# Fitting a minibinder to an HPt domain

How do you cover a surface that is both oily and charged? Our target, an HPt domain-containing protein from Roseobacteraceae, sets hydrophobic side chains among arginines, and burying either kind changes its relationship with water. Every structure and binding outcome here comes from computation, with nothing measured.

The target sequence: MIHETQGLPGVDRIQTRFLDMLKDRQATIANLALGAWEGDTVEDINESLTQARGILHQIAATAGSISFDDLGATARACGLKIDDHLKGPDADLALCPGELVLYMDHFVQSCGALIEQHPQLVRV

Our 73-residue starting binder: MSEEERDKRIEEKAHKTMKRIFKALKELKDPEDRDEAFEAMDEGMEDQSEENLRKLEKIAEKLEKLAEEKRRQ

Predicted starting complex, target first:
């Protein structure tokens, strides 16, 4: 016999709301990663990265509180990589490192995987 | 203090506070209290300003006391 956590009243609603928000947030992060990669100026690149960092902090602050701990940890790690770049010696170059873009893409893929794992939460 | 230090402090505070509310939600049975916890979680997911977090901390404390009263019964 399989013992599954039954949906506690309100818990599914909160996780659904988080995943609905995540769909938009991951798409925005993906666009910001592309913007940073294709950016021509320091100002444009670092603005894109700063905006992505803000979204990542929101996800890191909230995902673990509703049992999406792995996603929260991944968001925090990605945000720290952005911080390392922005405060590092290369922040004055008109160049976003490919490694950083790959970290951001990995996070976006993690969001997609989580959403696919919970189709019953997102279909509404 | 640096922007990074402030952001990290806010992030940790939000995480801790929302975890308290979510834990209380799992134990609460009264529909009105559960709705308050849900609304607090929803607001916390959208707004992590220090002002909103102070509001959420007060809500977390209230809901924890209500959940504690339920465990005594």
């Amino acid at each position: 016999m399989i013992h599954e956590t039954q949906g506690l009243p309100g818990v599914d609603r909160i996780q659904t709301r988080f995943l609905d928000m995540l769909k938009d947030r991951q798409a925005t992060i993906a666009n910001l990663a592309l913007g940073a990669w294709e950016g021509d100026t320091v100002e444009d690149i670092n603005e894109s990265l700063t905006q992505a960092r803000g979204i990542l902090h929101q996800i890191a602050a909230t995902a673990g509180s509703i049992s999406f701990d792995d996603l929260g940890a991944t968001a925090r790690a990605c945000g720290l990589k952005i911080d390392d770049h922005l405060k590092g010696p290369d922040a004055d170059l008109a160049l976003c490192p490919g490694e950083l873009v790959l970290y951001m893409d990995h996070f976006v893929q993690s969001c997609g995987a989580l959403i696919e794992q919970h189709p019953q939460l997102v279909r509404v | 203090m640096s922007e990074e230090e402030r952001d990290k402090r806010i992030e940790e505070k939000a995480h801790k506070t929302m975890k308290r509310i979510f834990k209380a939600l799992k134990e609460l049975k009264d529909p009105e209290d559960r709705d308050e916890a849900f609304e607090a979680m929803d607001e916390g997911m959208e707004d992590q300003s220090e002002e909103n977090l102070r509001k959420l901390e007060k809500i977390a404390e209230k809901l924890e006391k209500l959940a504690e009263e339920k465990r005594r019964q």

We compare each mutant with the incumbent, the best design so far. At first that is the starting binder, which has no reliably modelled placement. Residues belong to the binder unless marked as the target's.

## The binder's helices

We begin with Glu11→Asn, Leu25→Met and Asp35→Tyr, which are predicted to impair binding. Two negative charges disappear, but neither design docks convincingly, so contacts cannot tell us why.

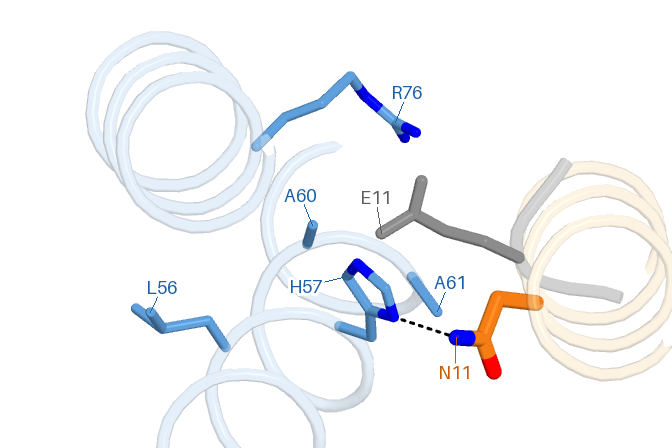
Glu11→Asn with target His57, Ala60 and Arg76; the old side chain is gray, the new orange and the target's residues blue. Only one of the repeated predictions is pictured each time, with dashes for its possible hydrogen bonds; the discussion ignores those that don't recur across predictions.

Ala14→Phe, Phe22→Tyr and Gly44→Gln are expected to reduce affinity. All three add bulk, and the placement remains too uncertain to interpret.

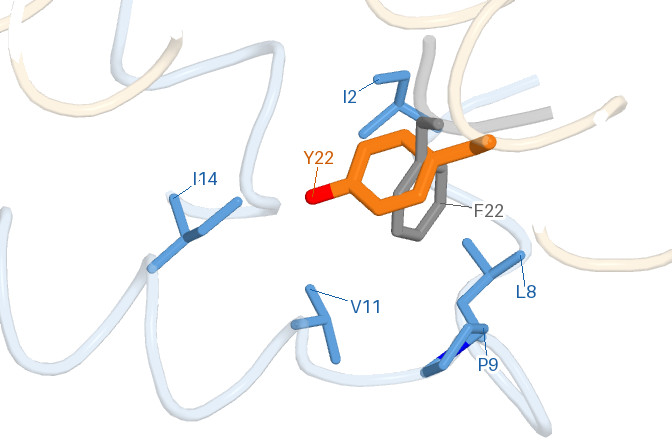
Phe22→Tyr with target Leu8, Val11 and Ile14, the old binder overlaid on the new pose.

With Ala14→Gly, Phe22→Trp and Arg34→Ile, predicted binding is again impaired. Glycine can loosen a helix, though we have no dependable interface to inspect.

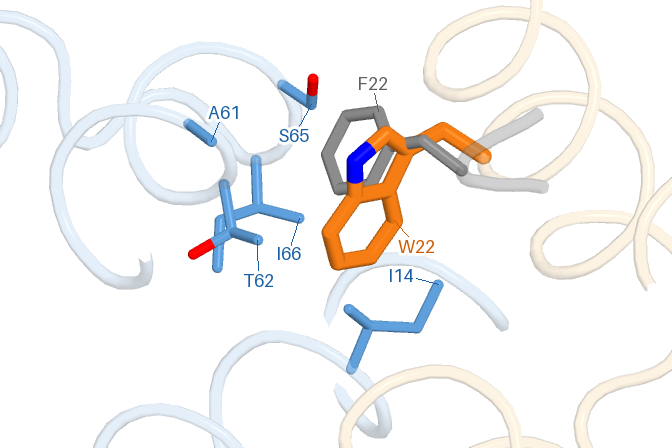
Phe22→Trp with target Ile14, Ser65 and Ile66, the old binder overlaid on the new pose.

## Helix 2 and the adjoining loop

Asp35→Lys and Glu46→Ile are expected to leave affinity about unchanged. Lys35 finds no lasting partner, and Ile46 only grazes target Arg17, Met21 and Gln58. We keep the starting binder.

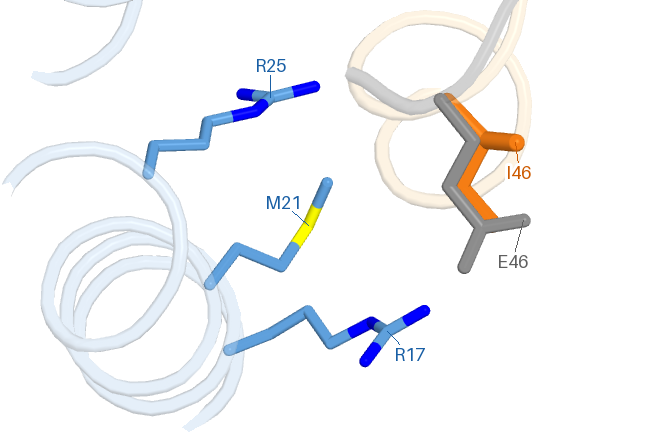
Glu46→Ile with target Arg17, Met21 and Arg25.

Asp35→Glu with Gln48→Val is predicted to improve binding, giving us a new incumbent. Glu35, one carbon longer than aspartate, forms a salt bridge with target Arg13. In the loop, Val48 rests against target His57 and Ala61 and makes a backbone hydrogen bond with target Gln58. Either swap could be responsible.

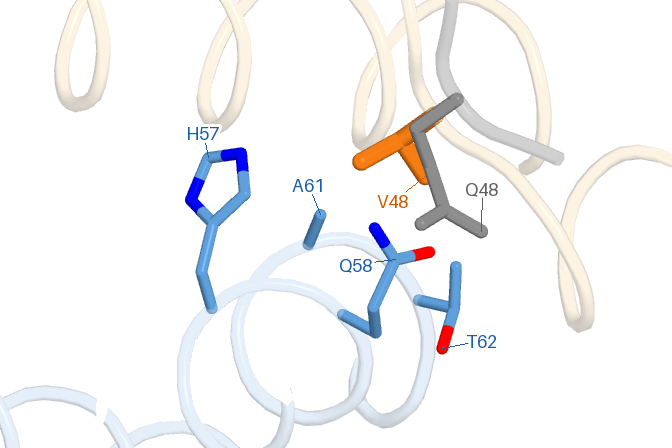
Gln48→Val with target His57, Gln58 and Ala61.

Now Arg34→Glu, Phe38→Gly and Glu46→Trp: these are expected to reduce affinity sharply. The placement becomes unreliable. Arg34 was marginal, but Phe38 covered target Arg13 and Ile14, while Glu46 paired with target Arg17 and touched target Met21. Removing both a ring and an acid plausibly costs too much.

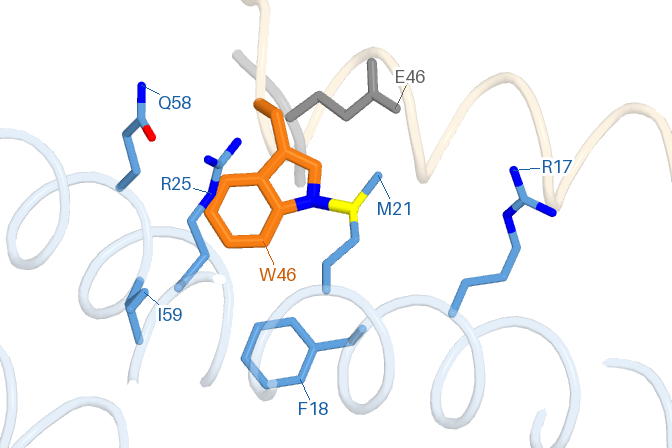
Glu46→Trp with target Arg17, Met21 and Arg25.

Ala14→Ile, Arg34→Ile and Met45→Val are predicted to impair binding severely. Again the docking is uncertain. Positions 14 and 34 offered little contact, whereas Met45 lay across target Ile14, Arg17, Phe18 and Met21. Short, branched valine probably cannot match that reach.

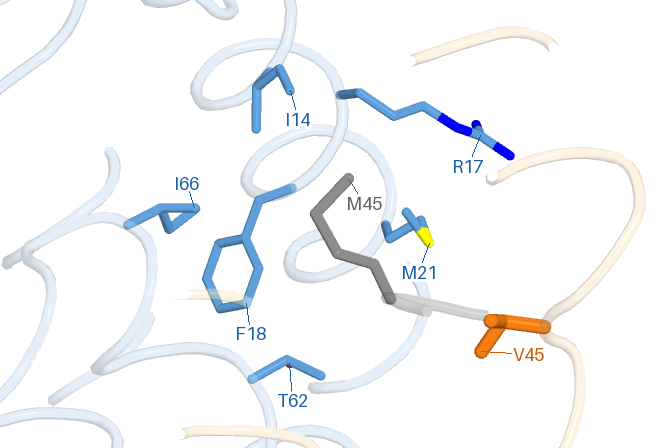
Met45→Val with target Ile14, Phe18 and Met21, the mutant overlaid on the earlier pose.

## Around the target's N-terminal loop and Ile14

For Lys19→Tyr and Lys26→Glu, we expect little change in affinity. Position 19 leaves target Ser65 for target His3, Glu4, Thr5 and Leu8, and position 26 moves from target Val11 to Leu8 and Pro9. Meanwhile Leu25 loses target Gly10 and Ile14, so gains and losses may cancel. Neither swap is retained here.

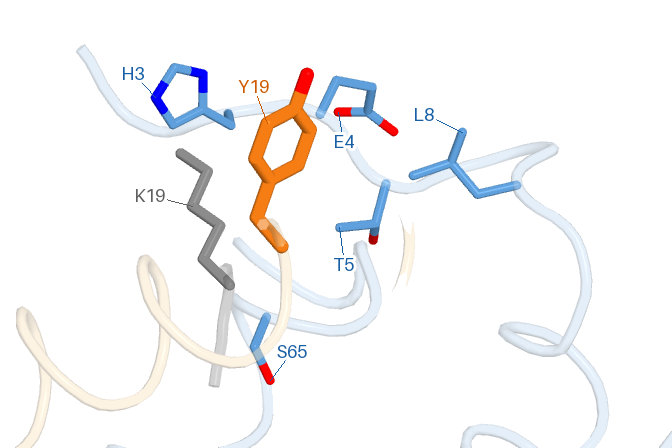
Lys19→Tyr with target His3, Glu4, Thr5 and Leu8.

Lys8→Tyr, Lys26→Trp and Met41→Tyr are expected to reduce affinity greatly. No credible placement survives. Lys8 had no consistent partner, but Lys26 touched target Val11 and Met41 touched target Ile14. Rigid rings may fit poorly where those flexible chains lay.

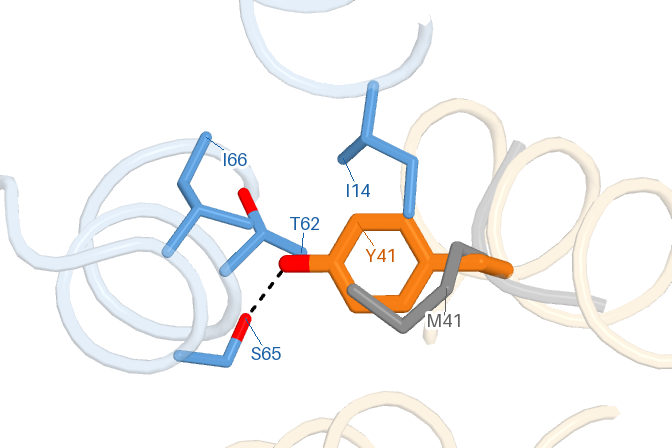
Met41→Tyr with target Ile14, Thr62 and Ile66.

Ala14→Val, Lys26→Glu and Asp42→Glu are predicted to improve binding substantially, and all three enter the incumbent. Val14 turns a glancing contact with target Ala61 into proper packing, and Glu26 again meets target Leu8 and Pro9. Where Asp42 paired with target Arg17, the longer Glu42 pairs with target Arg13 while lying against target Ile14 and Arg17. Glu26 also appeared in a neutral mutant, which points tentatively toward the other two swaps.

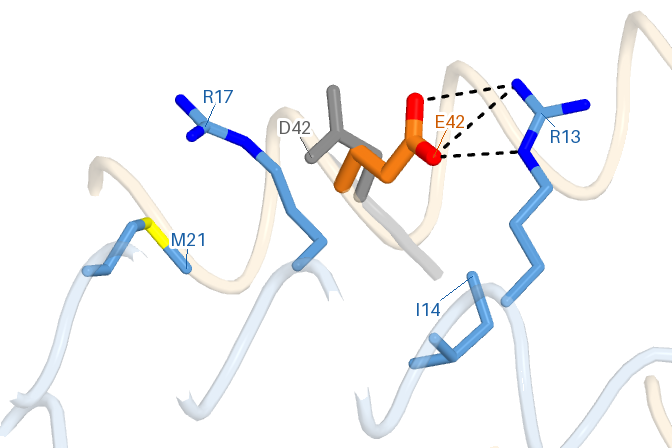
Asp42→Glu with target Arg13, Ile14 and Arg17.

## The charged edges

Together, Asp7→Phe, Glu26→Lys and Glu46→Asp are expected to reduce affinity. Phe7 keeps contact with target His57 but forfeits the salt bridge to target Arg53. Lys26 holds target Pro9 and loses Leu8. Asp46 gains a salt bridge to target Arg17, apparently without making up the difference.

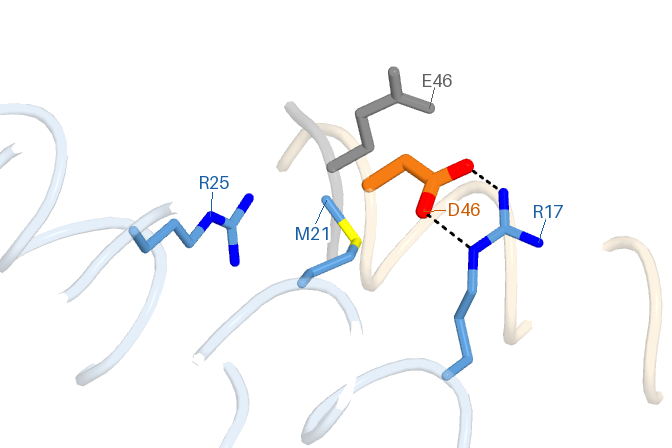
Glu46→Asp with target Arg17, Met21 and Arg25.

Glu3→Arg plus Glu26→Leu brings a large predicted impairment of binding. Glu3 paired with target Arg53, which an arginine would tend to repel, and Arg3 finds no stable contact. Leu26 slips off target Leu8 and only brushes target Pro9 and Val11. The disturbance spreads, with Glu42 losing its bridge to target Arg13.

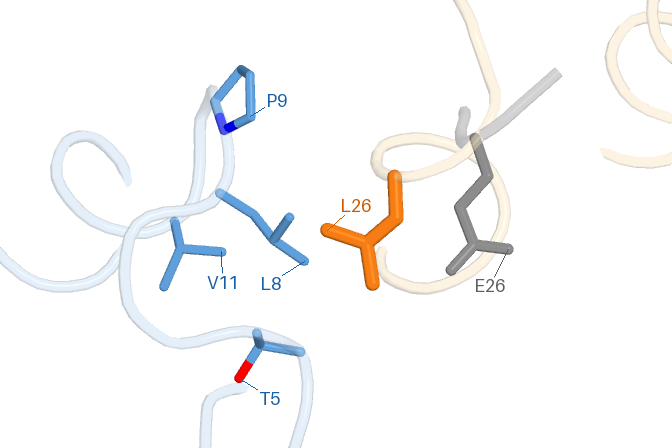
Glu26→Leu with target Leu8, Pro9 and Val11.

## Along helix 1

His15→Pro, Met18→Phe and Lys19→Tyr are expected to enhance affinity, so this mutant becomes the incumbent. That is surprising: proline usually strains a helix, and Pro15 gives up a hydrogen bond to the backbone of target Ser65. Phe18 keeps target Ser65 but loses Thr62, while Tyr19 moves from target Ser65 to Glu4. Elsewhere Lys23 gains target Leu8, and Arg34 and Phe38 gain target Pro9. A better seat against that loop may explain the result.

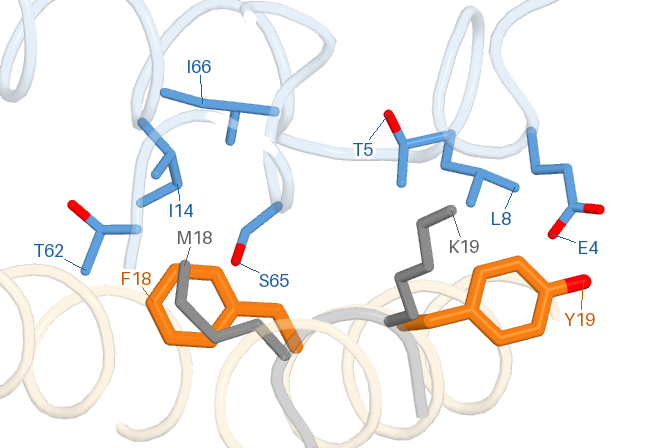
Met18→Phe and Lys19→Tyr with target Glu4, Leu8 and Ser65.

Ile10→Leu, Val14→Ile and Leu25→Met make little difference to predicted binding. Leu10 loosens its contact with target His57, as Met25 does with target Pro9. Ile14 skims target Ala61, Thr62 and Ser65, just as Val14 now does. These positions seem to tolerate similar hydrophobic chains, and the incumbent stays.

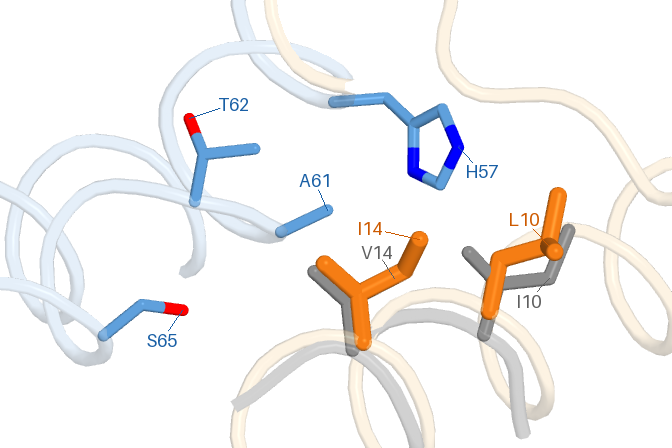
Val14→Ile and Ile10→Leu with target His57, Ala61 and Thr62.

## The hydrophobic center and its rim

Asp7→Gln and Met45→Trp are predicted to impair binding heavily. The model no longer places the binder with confidence. Neutral glutamine cannot reproduce the salt bridge to target Arg53, and tryptophan may be too bulky for methionine's niche among target Ile14, Phe18, Met21 and Thr62.

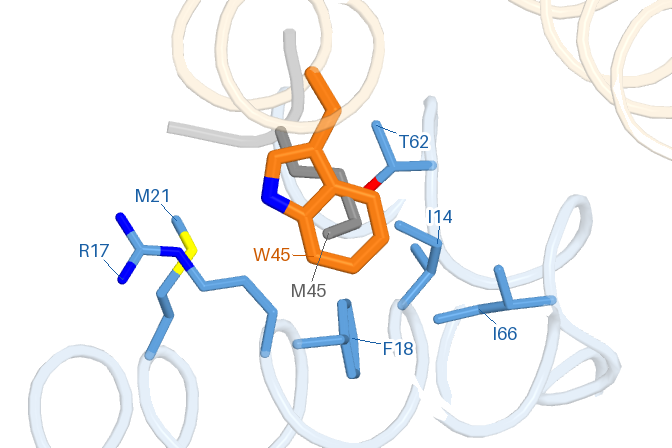
Met45→Trp with target Ile14, Phe18, Met21 and Thr62.

We expect Glu4→Tyr, Phe18→Asn and Glu26→Leu to reduce affinity. Tyr4 escapes the like charge of target Asp83 and touches target Leu80, but surrenders a salt bridge to target Lys87. Asn18 adds a hydrogen bond to target Ser65, and Leu26 keeps target Leu8 and Pro9, though Lys23 loses its contact there. The missing bridge or the smaller side chain at 18 could be the cost.

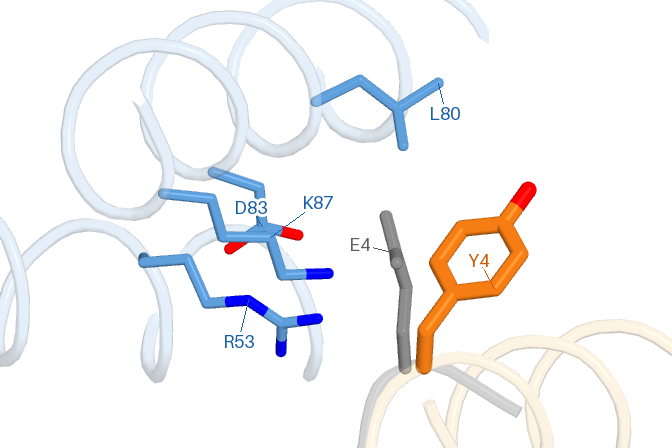
Glu4→Tyr with target Leu80, Asp83 and Lys87.

Tyr19→Asn and Phe22→Tyr are expected to reduce affinity markedly. Asn19 lets go of target Glu4. Phe22 nestled among target Thr5, Leu8, Val11, Ile14 and Ile66, but Tyr22 retains only Leu8. A hydroxyl is costly to bury without a partner, which may push the ring out of this largely oily pocket.

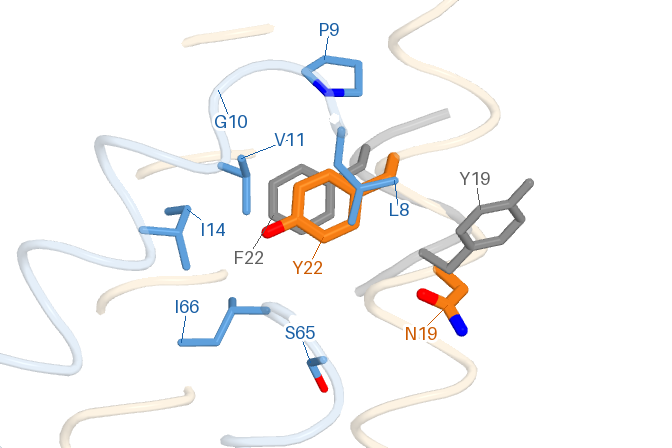
Phe22→Tyr and Tyr19→Asn with target Leu8, Val11, Ile14 and Ile66.

## What this target asks of a binder

The best design carries Ala14→Val, His15→Pro, Met18→Phe, Lys19→Tyr, Lys26→Glu, Asp35→Glu, Asp42→Glu and Gln48→Val. It is predicted to bind far better than the start, through a confidently modelled interface.

Its sequence: MSEEERDKRIEEKVPKTFYRIFKALEELKDPEDREEAFEAMEEGMEDVSEENLRKLEKIAEKLEKLAEEKRRQ

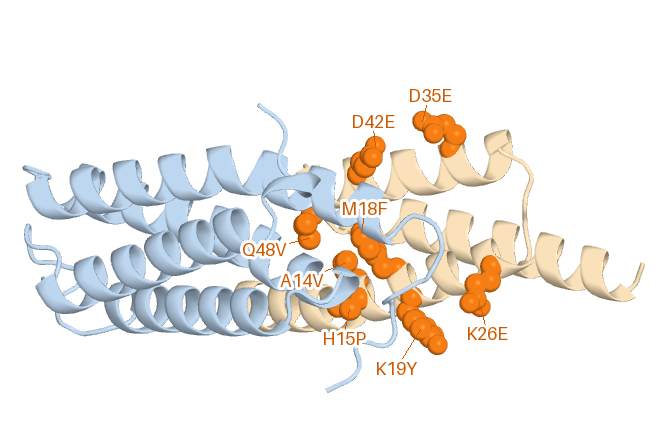
The final complex, with the target pale blue, the binder pale orange and side chains that differ from the start as orange spheres.

Every mutant changes several residues, so advice on any one position is an inference. The predictions favor a hydrophobic center around target Ile14, built from Phe22, Phe38 and flexible methionines at 41 and 45. Val48 covers target Gln58 and Ala61, while Phe18, Tyr19 and Glu26 line target Ser65 and the N-terminal loop.

Around that center, they favor acids facing the target's positive charges: Glu35 and Glu42 for Arg13, Glu46 for Arg17, Asp7 for Arg53, Glu11 for Arg76 and Glu4 for Lys87. Positions 10, 14 and 25 appear to accept modest hydrophobic variation.

What the predictions discourage is removing or reversing the acids near target Arg53, stripping the ring from 38, adding a hydroxyl or bulk at 22, putting a ring at 41, or replacing Met45 with something much shorter or larger.